Substitutions in a minibinder against a Psittacicella protein

The target is a probable Fe(2+)-trafficking protein from Psittacicella. Its binding site combines helical surfaces with neighbouring loops and offers a mixture of aromatic, aliphatic and charged side chains.

Target sequence: MTRMVFCQYLNKEAPGLPAQFYPGEIGKRIFENISAEAWAIWLKKQTMLVNEHHYNLMNLEHRKILEQAMVDFLFNGKDVTVKGYVAPEKEEQEQEQGEGRFKAL

Starting binder, a helical design of 93 residues: SKEERQKRKKAIINTLLPPLNELLPIVLEGGRKAKPSEKADFLQPLIEIDGIMFSLYGWLEDEGDEDEQFLKAIRPHAKSIKQRIIDLTRQLQ

Predicted complex (target, then binder):
């Protein structure tokens, strides 16, 4: 019995997150409105941003930038493009590597 | 209530720490020894680690309680993860 949400990123009903992984009102908004699938897509984008901009997760200012990027990506229709280069939009066709997200726990 | 929020914070931290502890040695040892062609295999674990660390830092900042003690416990891991991200990015370029 998986909790379903209407995912504002995917614009459809989809399985939600099992818990509020991020705190505060932003975290509650994500828990109520963002699917596990969309969250996984954001996590990939986050690592790309960290790598390209050399963000340090110990740095509060960098975390604030990532938080805003998260909100923009999930809710505000922004493709948070890594500045200075653009991989072809067809990179999203690499969906064959989905196994790592569905661990039986 | 304050007690309920602390209970939820503790539950989330306890949910996130075990997978972090499992994934870190895999990335640190495997990434160090991996050939350039093999480093992409560590991308997925690194994505999971980044997500866990971002969530943990968010929860550590939410209320301030015990944050300094917990932050001291995870700070060495955060530094090591940053260095591996830099190394991995260079190898994938």
């Amino acid at each position: 019995m998986t909790r379903m949400v209407f995912c504002q990123y995917l614009n459809k009903e989809a399985p939600g997150l099992p818990a509020q992984f991020y705190p505060g009102e932003i975290g509650k908004r994500i828990f109520e409105n963002i699917s596990a699938e969309a969250w996984a897509i954001w996590l990939k984008k986050q690592t790309m941003l960290v790598n390209e901009h050399h963000y340090n997760l110990m740095n509060l200012e960098h975390r604030k930038i990532l938080e805003q990027a998260m909100v923009d990506f999930l809710f505000n229709g922004k493709d948070v493009t890594v500045k200075g280069y653009v991989a072809p939009e067809k990179e999203e066709q690499e969906q064959e590597q989905g196994e790592g997200r569905f661990k039986a726990l | 209530s304050k007690e309920e929020r602390q209970k939820r914070k503790k539950a989330i931290i306890n949910t996130l720490l075990p997978p972090l502890n499992e994934l870190l040695p895999i990335v640190l040892e495997g990434g160090r020894k991996a050939k350039p062609s093999e480093k992409a295999d560590f991308l997925q674990p690194l994505i999971e680690i980044d997500g866990i660390m971002f969530s943990l830092y968010g929860w550590l900042e939410d209320e301030g309680d015990e944050d300094e003690q917990f932050l001291k416990a995870i700070r060495p891991h955060a530094k090591s993860i940053k260095q591996r991200i830099i190394d991995l990015t260079r190898q994938l370029q």

None of these binders has been made or assayed, so every structure and outcome is a computed prediction. Each round alters the best design so far, called the reference, and is judged against it. Substitutions always refer to the binder.

1. Does p.Glu48Ser+p.Tyr57Phe help or hurt predicted binding? Result: It hurts badly. In the reference, both residues lie on binder helix 2, where Glu48 only grazes target Gly100 and Tyr57 rests against target Leu57, Met58 and Arg63. The variant has no reliable pose. It sheds both a negative charge and a hydroxyl, and either could matter.

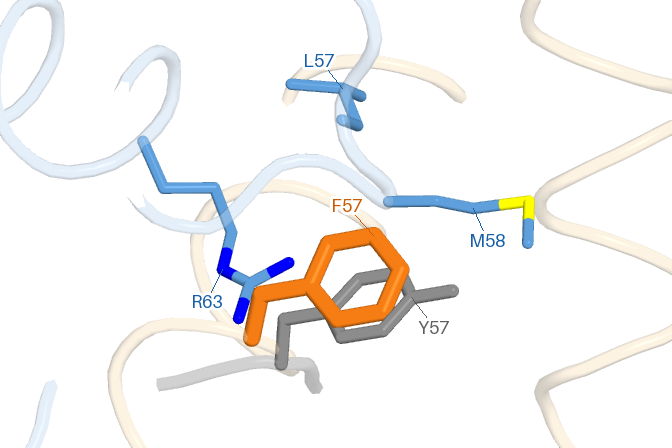
Binder p.Tyr57Phe near target Leu57, Met58 and Arg63, with the old side chain gray, the new one orange and target residues blue. Dashes in these pictures mark polar contacts in a single prediction; the text follows the consensus of the predictions, so the two can differ.

2. How should p.Ser55Asn rank against the reference in predicted binding? Result: Far below it. Ser55, on binder helix 2, hydrogen-bonds to the backbone of target Phe21. Asparagine can also donate a hydrogen bond, but the variant cannot be placed with confidence, suggesting that the longer side chain fits this spot poorly.

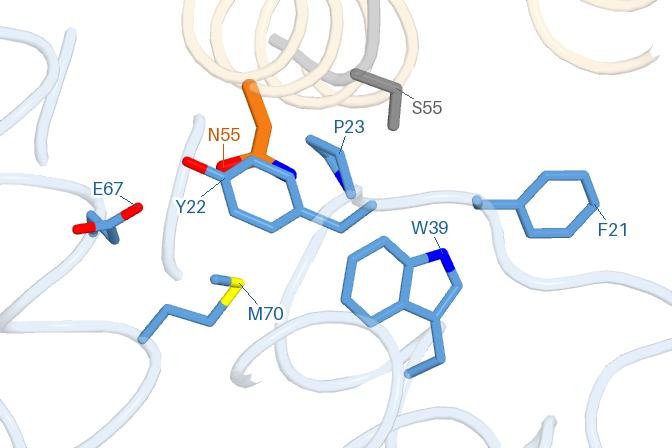
Binder p.Ser55Asn on the earlier pose, near target Phe21, Tyr22 and Pro23.

3. Would p.Phe54Tyr+p.Tyr57His be a modelled gain or loss for binding? Result: A large loss. Phe54, on binder helix 2, nestles among target Tyr22, Gln46, Arg63, Leu66, Glu67 and Met70. An added hydroxyl may be hard to bury there, while histidine offers target Leu57 and Met58 a smaller, more polar ring. No dependable pose emerges, and the two effects cannot be separated.

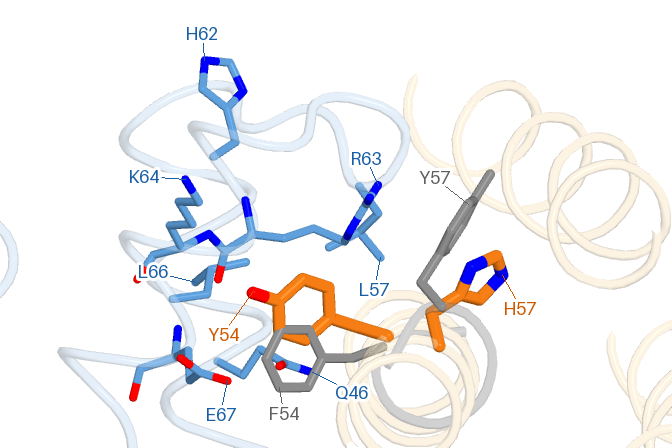
Binder p.Phe54Tyr+p.Tyr57His on the earlier pose, near target Gln46, Leu57, Arg63 and Leu66.

4. Is any binding penalty expected from p.Arg75Leu? Result: None, and no bonus either. Arg75, on binder helix 3, leans on target Met58, whereas leucine makes no lasting contact with the target. That contact appears dispensable, and the reference keeps its arginine.

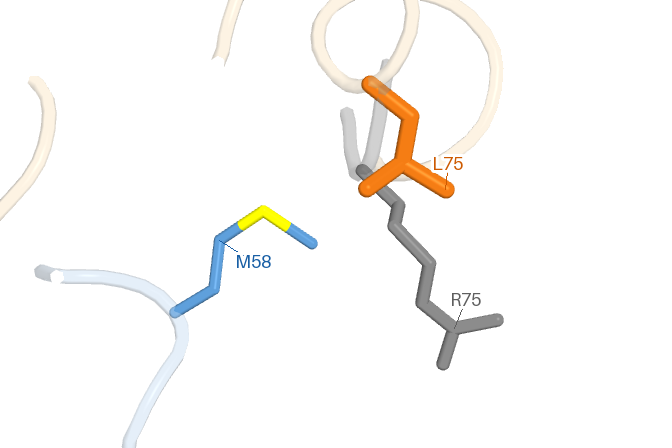
Binder p.Arg75Leu beside target Met58.

5. Does p.Phe54Trp+p.Gly58Ile help or hurt binding in the model? Result: It hurts greatly. Binder Phe54 is already closely surrounded, and Gly58, a turn along helix 2, just brushes target Tyr22 and Pro23. Both replacements add bulk, so crowding at either position could explain why the variant finds no convincing pose.

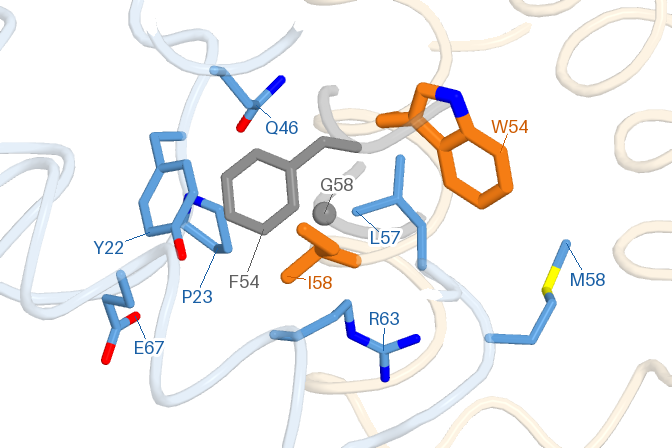
Binder p.Phe54Trp+p.Gly58Ile with target Tyr22, Pro23, Gln46 and Arg63.

6. Where should p.Tyr57Asp+p.Asp62Leu rank in computed binding? Result: Well below the reference. Aspartate puts a short, charged group where the binder's tyrosine ring covers target Leu57 and Met58. Leucine removes the charge from Asp62, a binder loop residue lying against target Pro23. The pose becomes uncertain, and either substitution may be responsible.

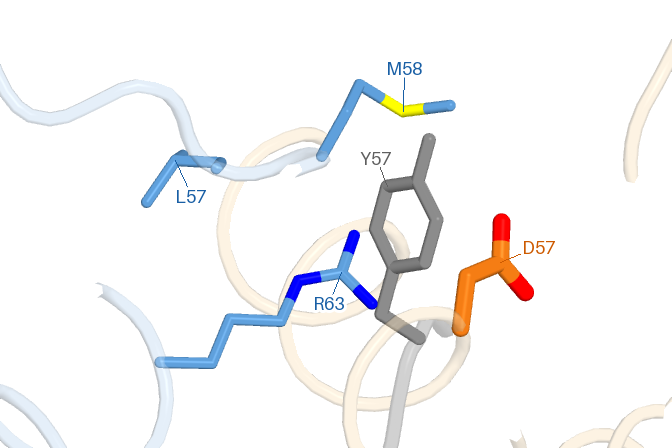
Binder p.Tyr57Asp with target Leu57, Met58 and Arg63.

7. Would p.Pro45Ala be a gain or a loss for predicted binding? Result: A heavy loss. Pro45, in binder helix 2, has no persistent contact with the target, so contacts do not explain why the variant lacks a trustworthy pose. Proline may shape the helix in a way the interface needs.

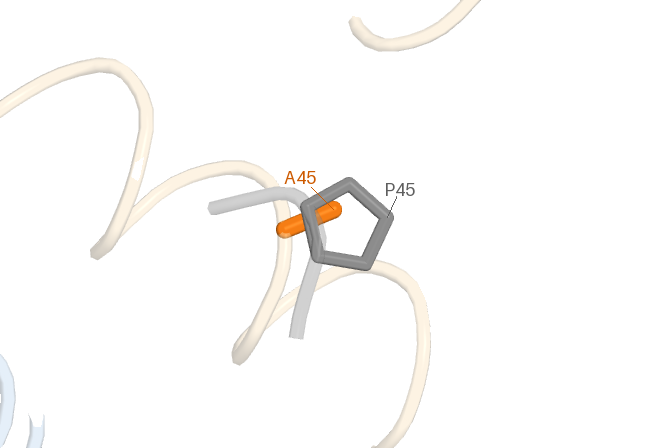
Binder p.Pro45Ala on the earlier pose, with no target residue near enough to draw.

8. Is any binding penalty predicted for p.Leu16Ser+p.Phe54Met? Result: Yes, a large one. Leu16, on binder helix 1, lies against target Phe21, and serine offers much less nonpolar surface. Methionine keeps position 54 hydrophobic but trades a rigid ring for a flexible chain. Either could leave the binder without a settled pose, as happens here.

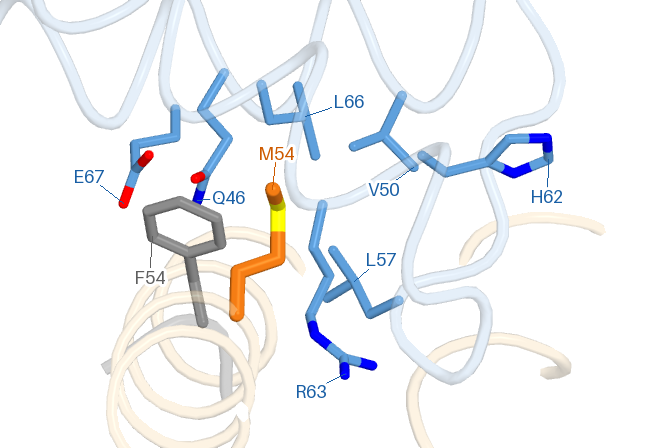
Binder p.Phe54Met on the earlier pose, near target Gln46, Arg63, Leu66 and Glu67.

9. Does p.Glu48Lys help or hurt modelled binding? Result: It hurts severely. The variant has no reliable pose, which binder Glu48's faint touch on target Gly100 hardly explains. The acid may suit the nearby basic target residues, such as Lys103. That would also fit round 1, where serine removes the same charge.

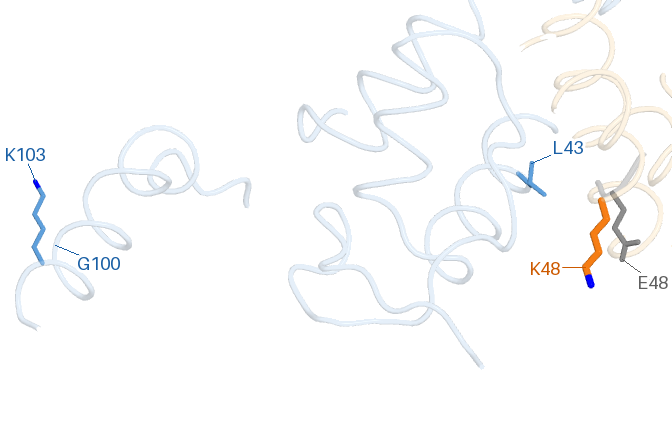
Binder p.Glu48Lys with target Leu43, Gly100 and Lys103.

10. How should p.Tyr57Glu rank against the reference in expected binding? Result: Far below it. Glutamate might seem a good partner for target Arg63, yet the variant cannot be confidently docked. This substitution isolates binder position 57, and suggests that a charge cannot replace tyrosine's packing against target Leu57, Met58 and Arg63.

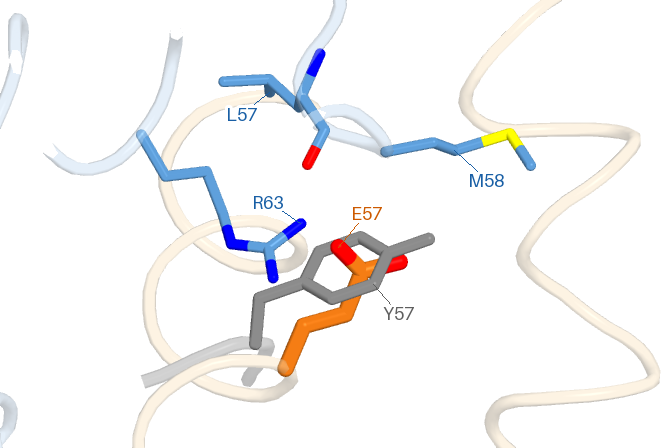
Binder p.Tyr57Glu on the earlier pose, near target Leu57, Met58 and Arg63.

11. Would p.Tyr57Arg+p.Lys82Arg be a computed gain or loss for binding? Result: A large loss. Arginine at binder position 57 gives up the ring and may repel target Arg63. Lys82, on binder helix 3, rests on target Asn56, and its replacement keeps the charge. The first change looks more disruptive, but with no credible pose, neither can be singled out.

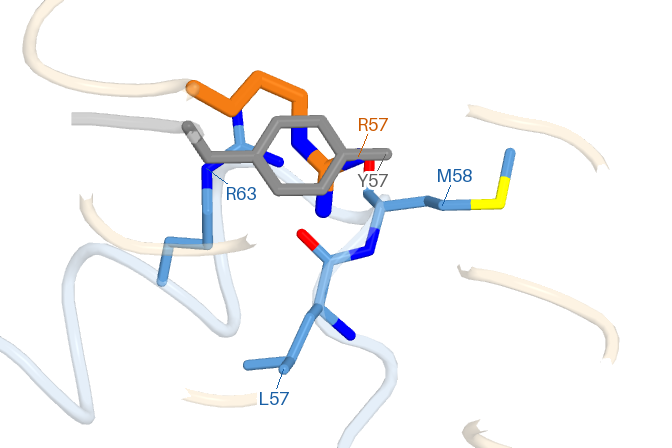
Binder p.Tyr57Arg on the earlier pose, near target Leu57, Met58 and Arg63.

12. Is any binding penalty expected from p.Glu61Ile? Result: Yes, a steep one. Glu61, on binder helix 2, forms a salt bridge with target Arg63. Isoleucine cannot pair with that charge, which probably explains why the pose becomes unreliable.

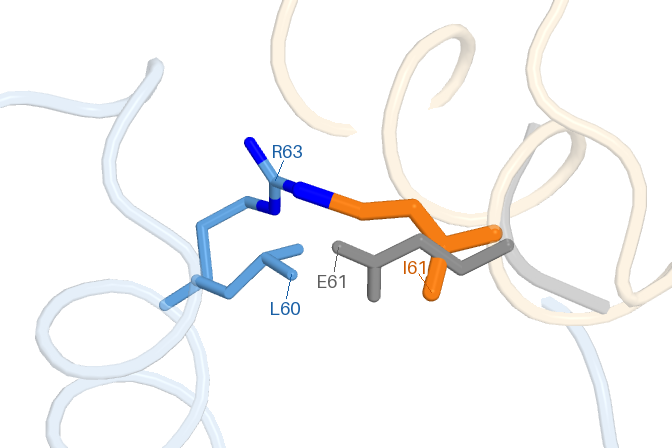
Binder p.Glu61Ile with target Leu60 and Arg63.

13. Does p.Leu46Ile help or hurt predicted binding? Result: It helps greatly. On binder helix 2, Leu46 scarcely reaches target Thr47, whereas Ile46 packs against target Phe102 and the pose shifts. Target Arg101 gains a packing partner in binder Leu28 and a salt bridge with binder Asp50. Binder Leu16 and Ala78 leave target Phe21 and Met58, respectively, and binder Thr89 loses its hydrogen bond to target Asn51. Branching nearer the backbone may favor this new seating. The variant becomes the reference.

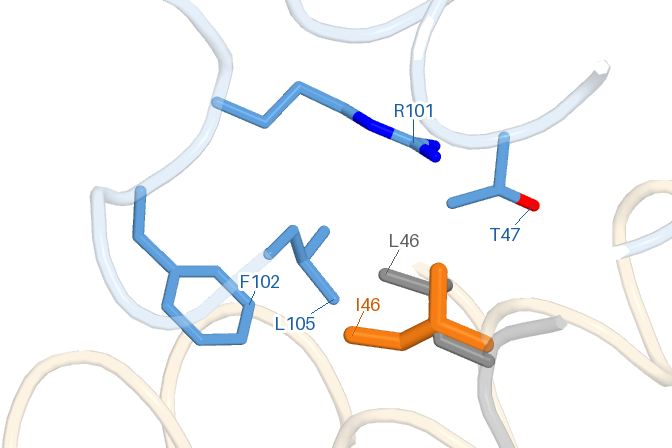
Binder p.Leu46Ile with target Thr47, Arg101, Phe102 and Leu105.

14. Where should p.Ile47Leu+p.Phe54Gln rank in modelled binding? Result: Far below the reference. Ile47, on binder helix 2, fits against target Leu43, Lys44 and Thr47, and leucine alters its shape. Glutamine puts a polar amide where the ring of binder Phe54 meets target Tyr22, Leu66 and Met70. No firm pose results; the lost ring is a plausible cause, though it is not tested alone.

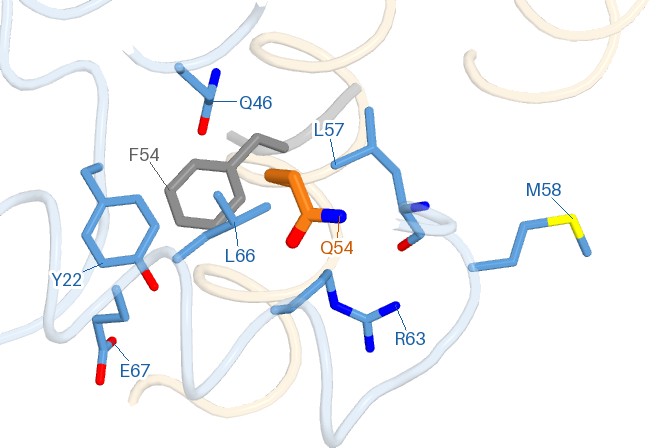
Binder p.Phe54Gln on the earlier pose, near target Tyr22, Gln46, Leu66 and Glu67.

15. Would p.Leu24Phe be a gain or a loss for predicted binding? Result: A loss. Leu24, on binder helix 1, only skims target Arg101, while phenylalanine packs against it. Aromatic rings often pair well with arginine, so the added contact does not explain the result. The larger side chain may strain its surroundings.

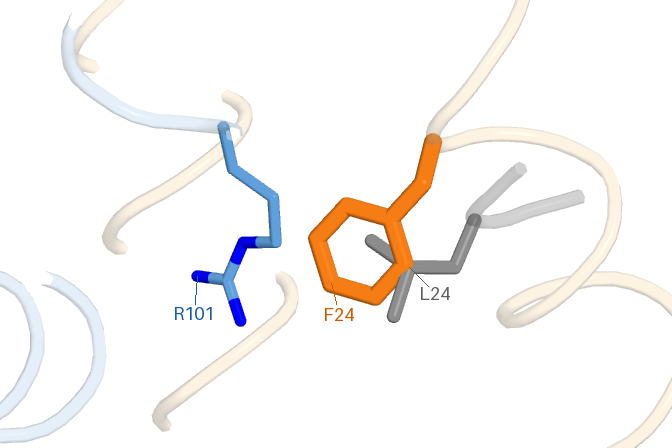
Binder p.Leu24Phe beside target Arg101.

16. Is any binding penalty predicted for p.Pro76Val+p.His77Phe? Result: None; it brings a large bonus. On binder helix 3, Pro76 has no stable target contact, but Val76 reaches target Phe21. Phe77 keeps the contact His77 makes with that same ring, using a less polar side chain. Binder Glu66 also gains a hydrogen bond to target Gln20. Better nonpolar cover for Phe21 is a likely reason, and replacing proline may steady the helix, but neither substitution can be credited alone. Both are carried into the reference.

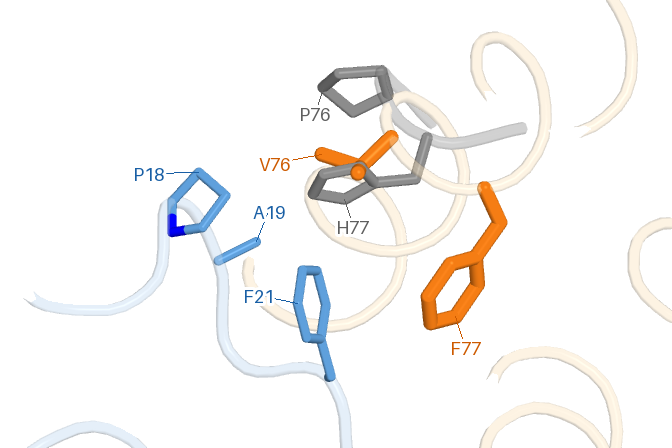
Binder p.Pro76Val+p.His77Phe with target Pro18, Ala19 and Phe21.

17. Does p.Leu28Glu help or hurt computed binding? Result: It hurts badly. Leu28, on binder helix 1, lies against target Arg101, but glutamate holds no steady contact despite its complementary charge. The pose shifts: binder Asp50 loses target Leu57 and its salt bridge to Arg101, and binder Ser55 loses its hydrogen bond to target Phe21. New packing of binder Thr15, Ser55 and Glu61 on target Phe21, Tyr22 and Leu60, respectively, apparently cannot compensate. Leucine may help hold Arg101 in position.

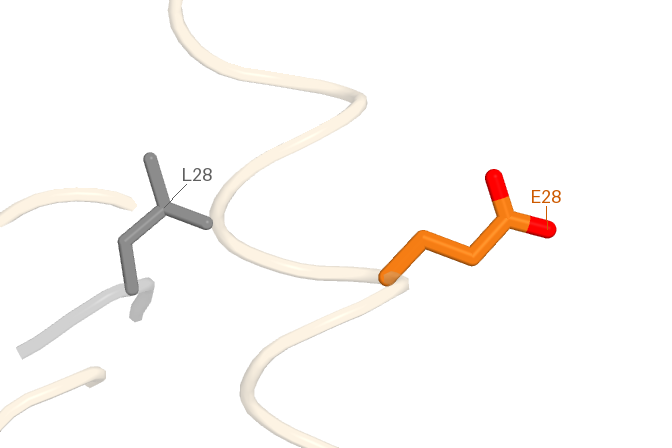
Binder p.Leu28Glu, with the old binder laid onto the new pose and no target residue near enough to draw.

The best design overall is that of round 16, carrying p.Leu46Ile+p.Pro76Val+p.His77Phe. Its predicted binding is far better than the starting binder's, and its interface is modelled with confidence.

Final sequence: SKEERQKRKKAIINTLLPPLNELLPIVLEGGRKAKPSEKADFLQPIIEIDGIMFSLYGWLEDEGDEDEQFLKAIRVFAKSIKQRIIDLTRQLQ

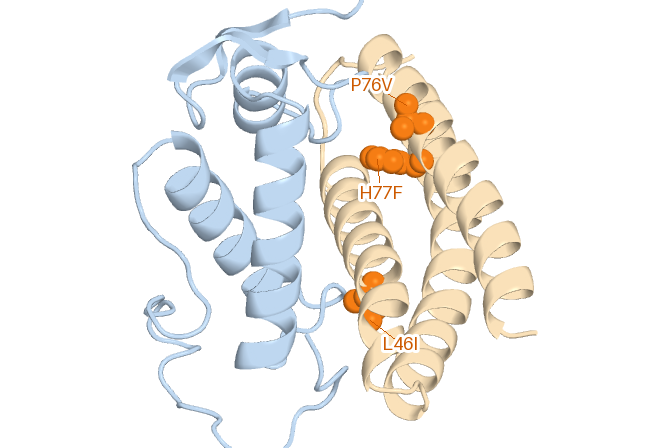
The final complex, with the target pale blue, the binder pale orange and the side chains that differ from the start as orange spheres.

The predictions favor a nonpolar core on binder helix 2: Phe54 among target Tyr22, Leu66 and Met70, Tyr57 on target Leu57 and Met58, and Ile47 against target Leu43. Isoleucine is preferred to leucine at binder position 46. Target Phe21 is best served by hydrophobic cover from binder Trp59, Val76 and Phe77, with a small Ser55 bonding to its backbone. Both target arginines take an acid alongside packing: binder Glu61 and Tyr57 for Arg63, and binder Asp50 and Leu28 for Arg101.

The predictions disfavor trading packing for charge at binder positions 28 and 57, enlarging Leu24 or Ser55, and removing the acid at 61. Every replacement of Phe54 fares poorly, though always alongside another substitution. Binder Pro45 and Glu48 also appear worth keeping, even though they make little or no direct contact with the target.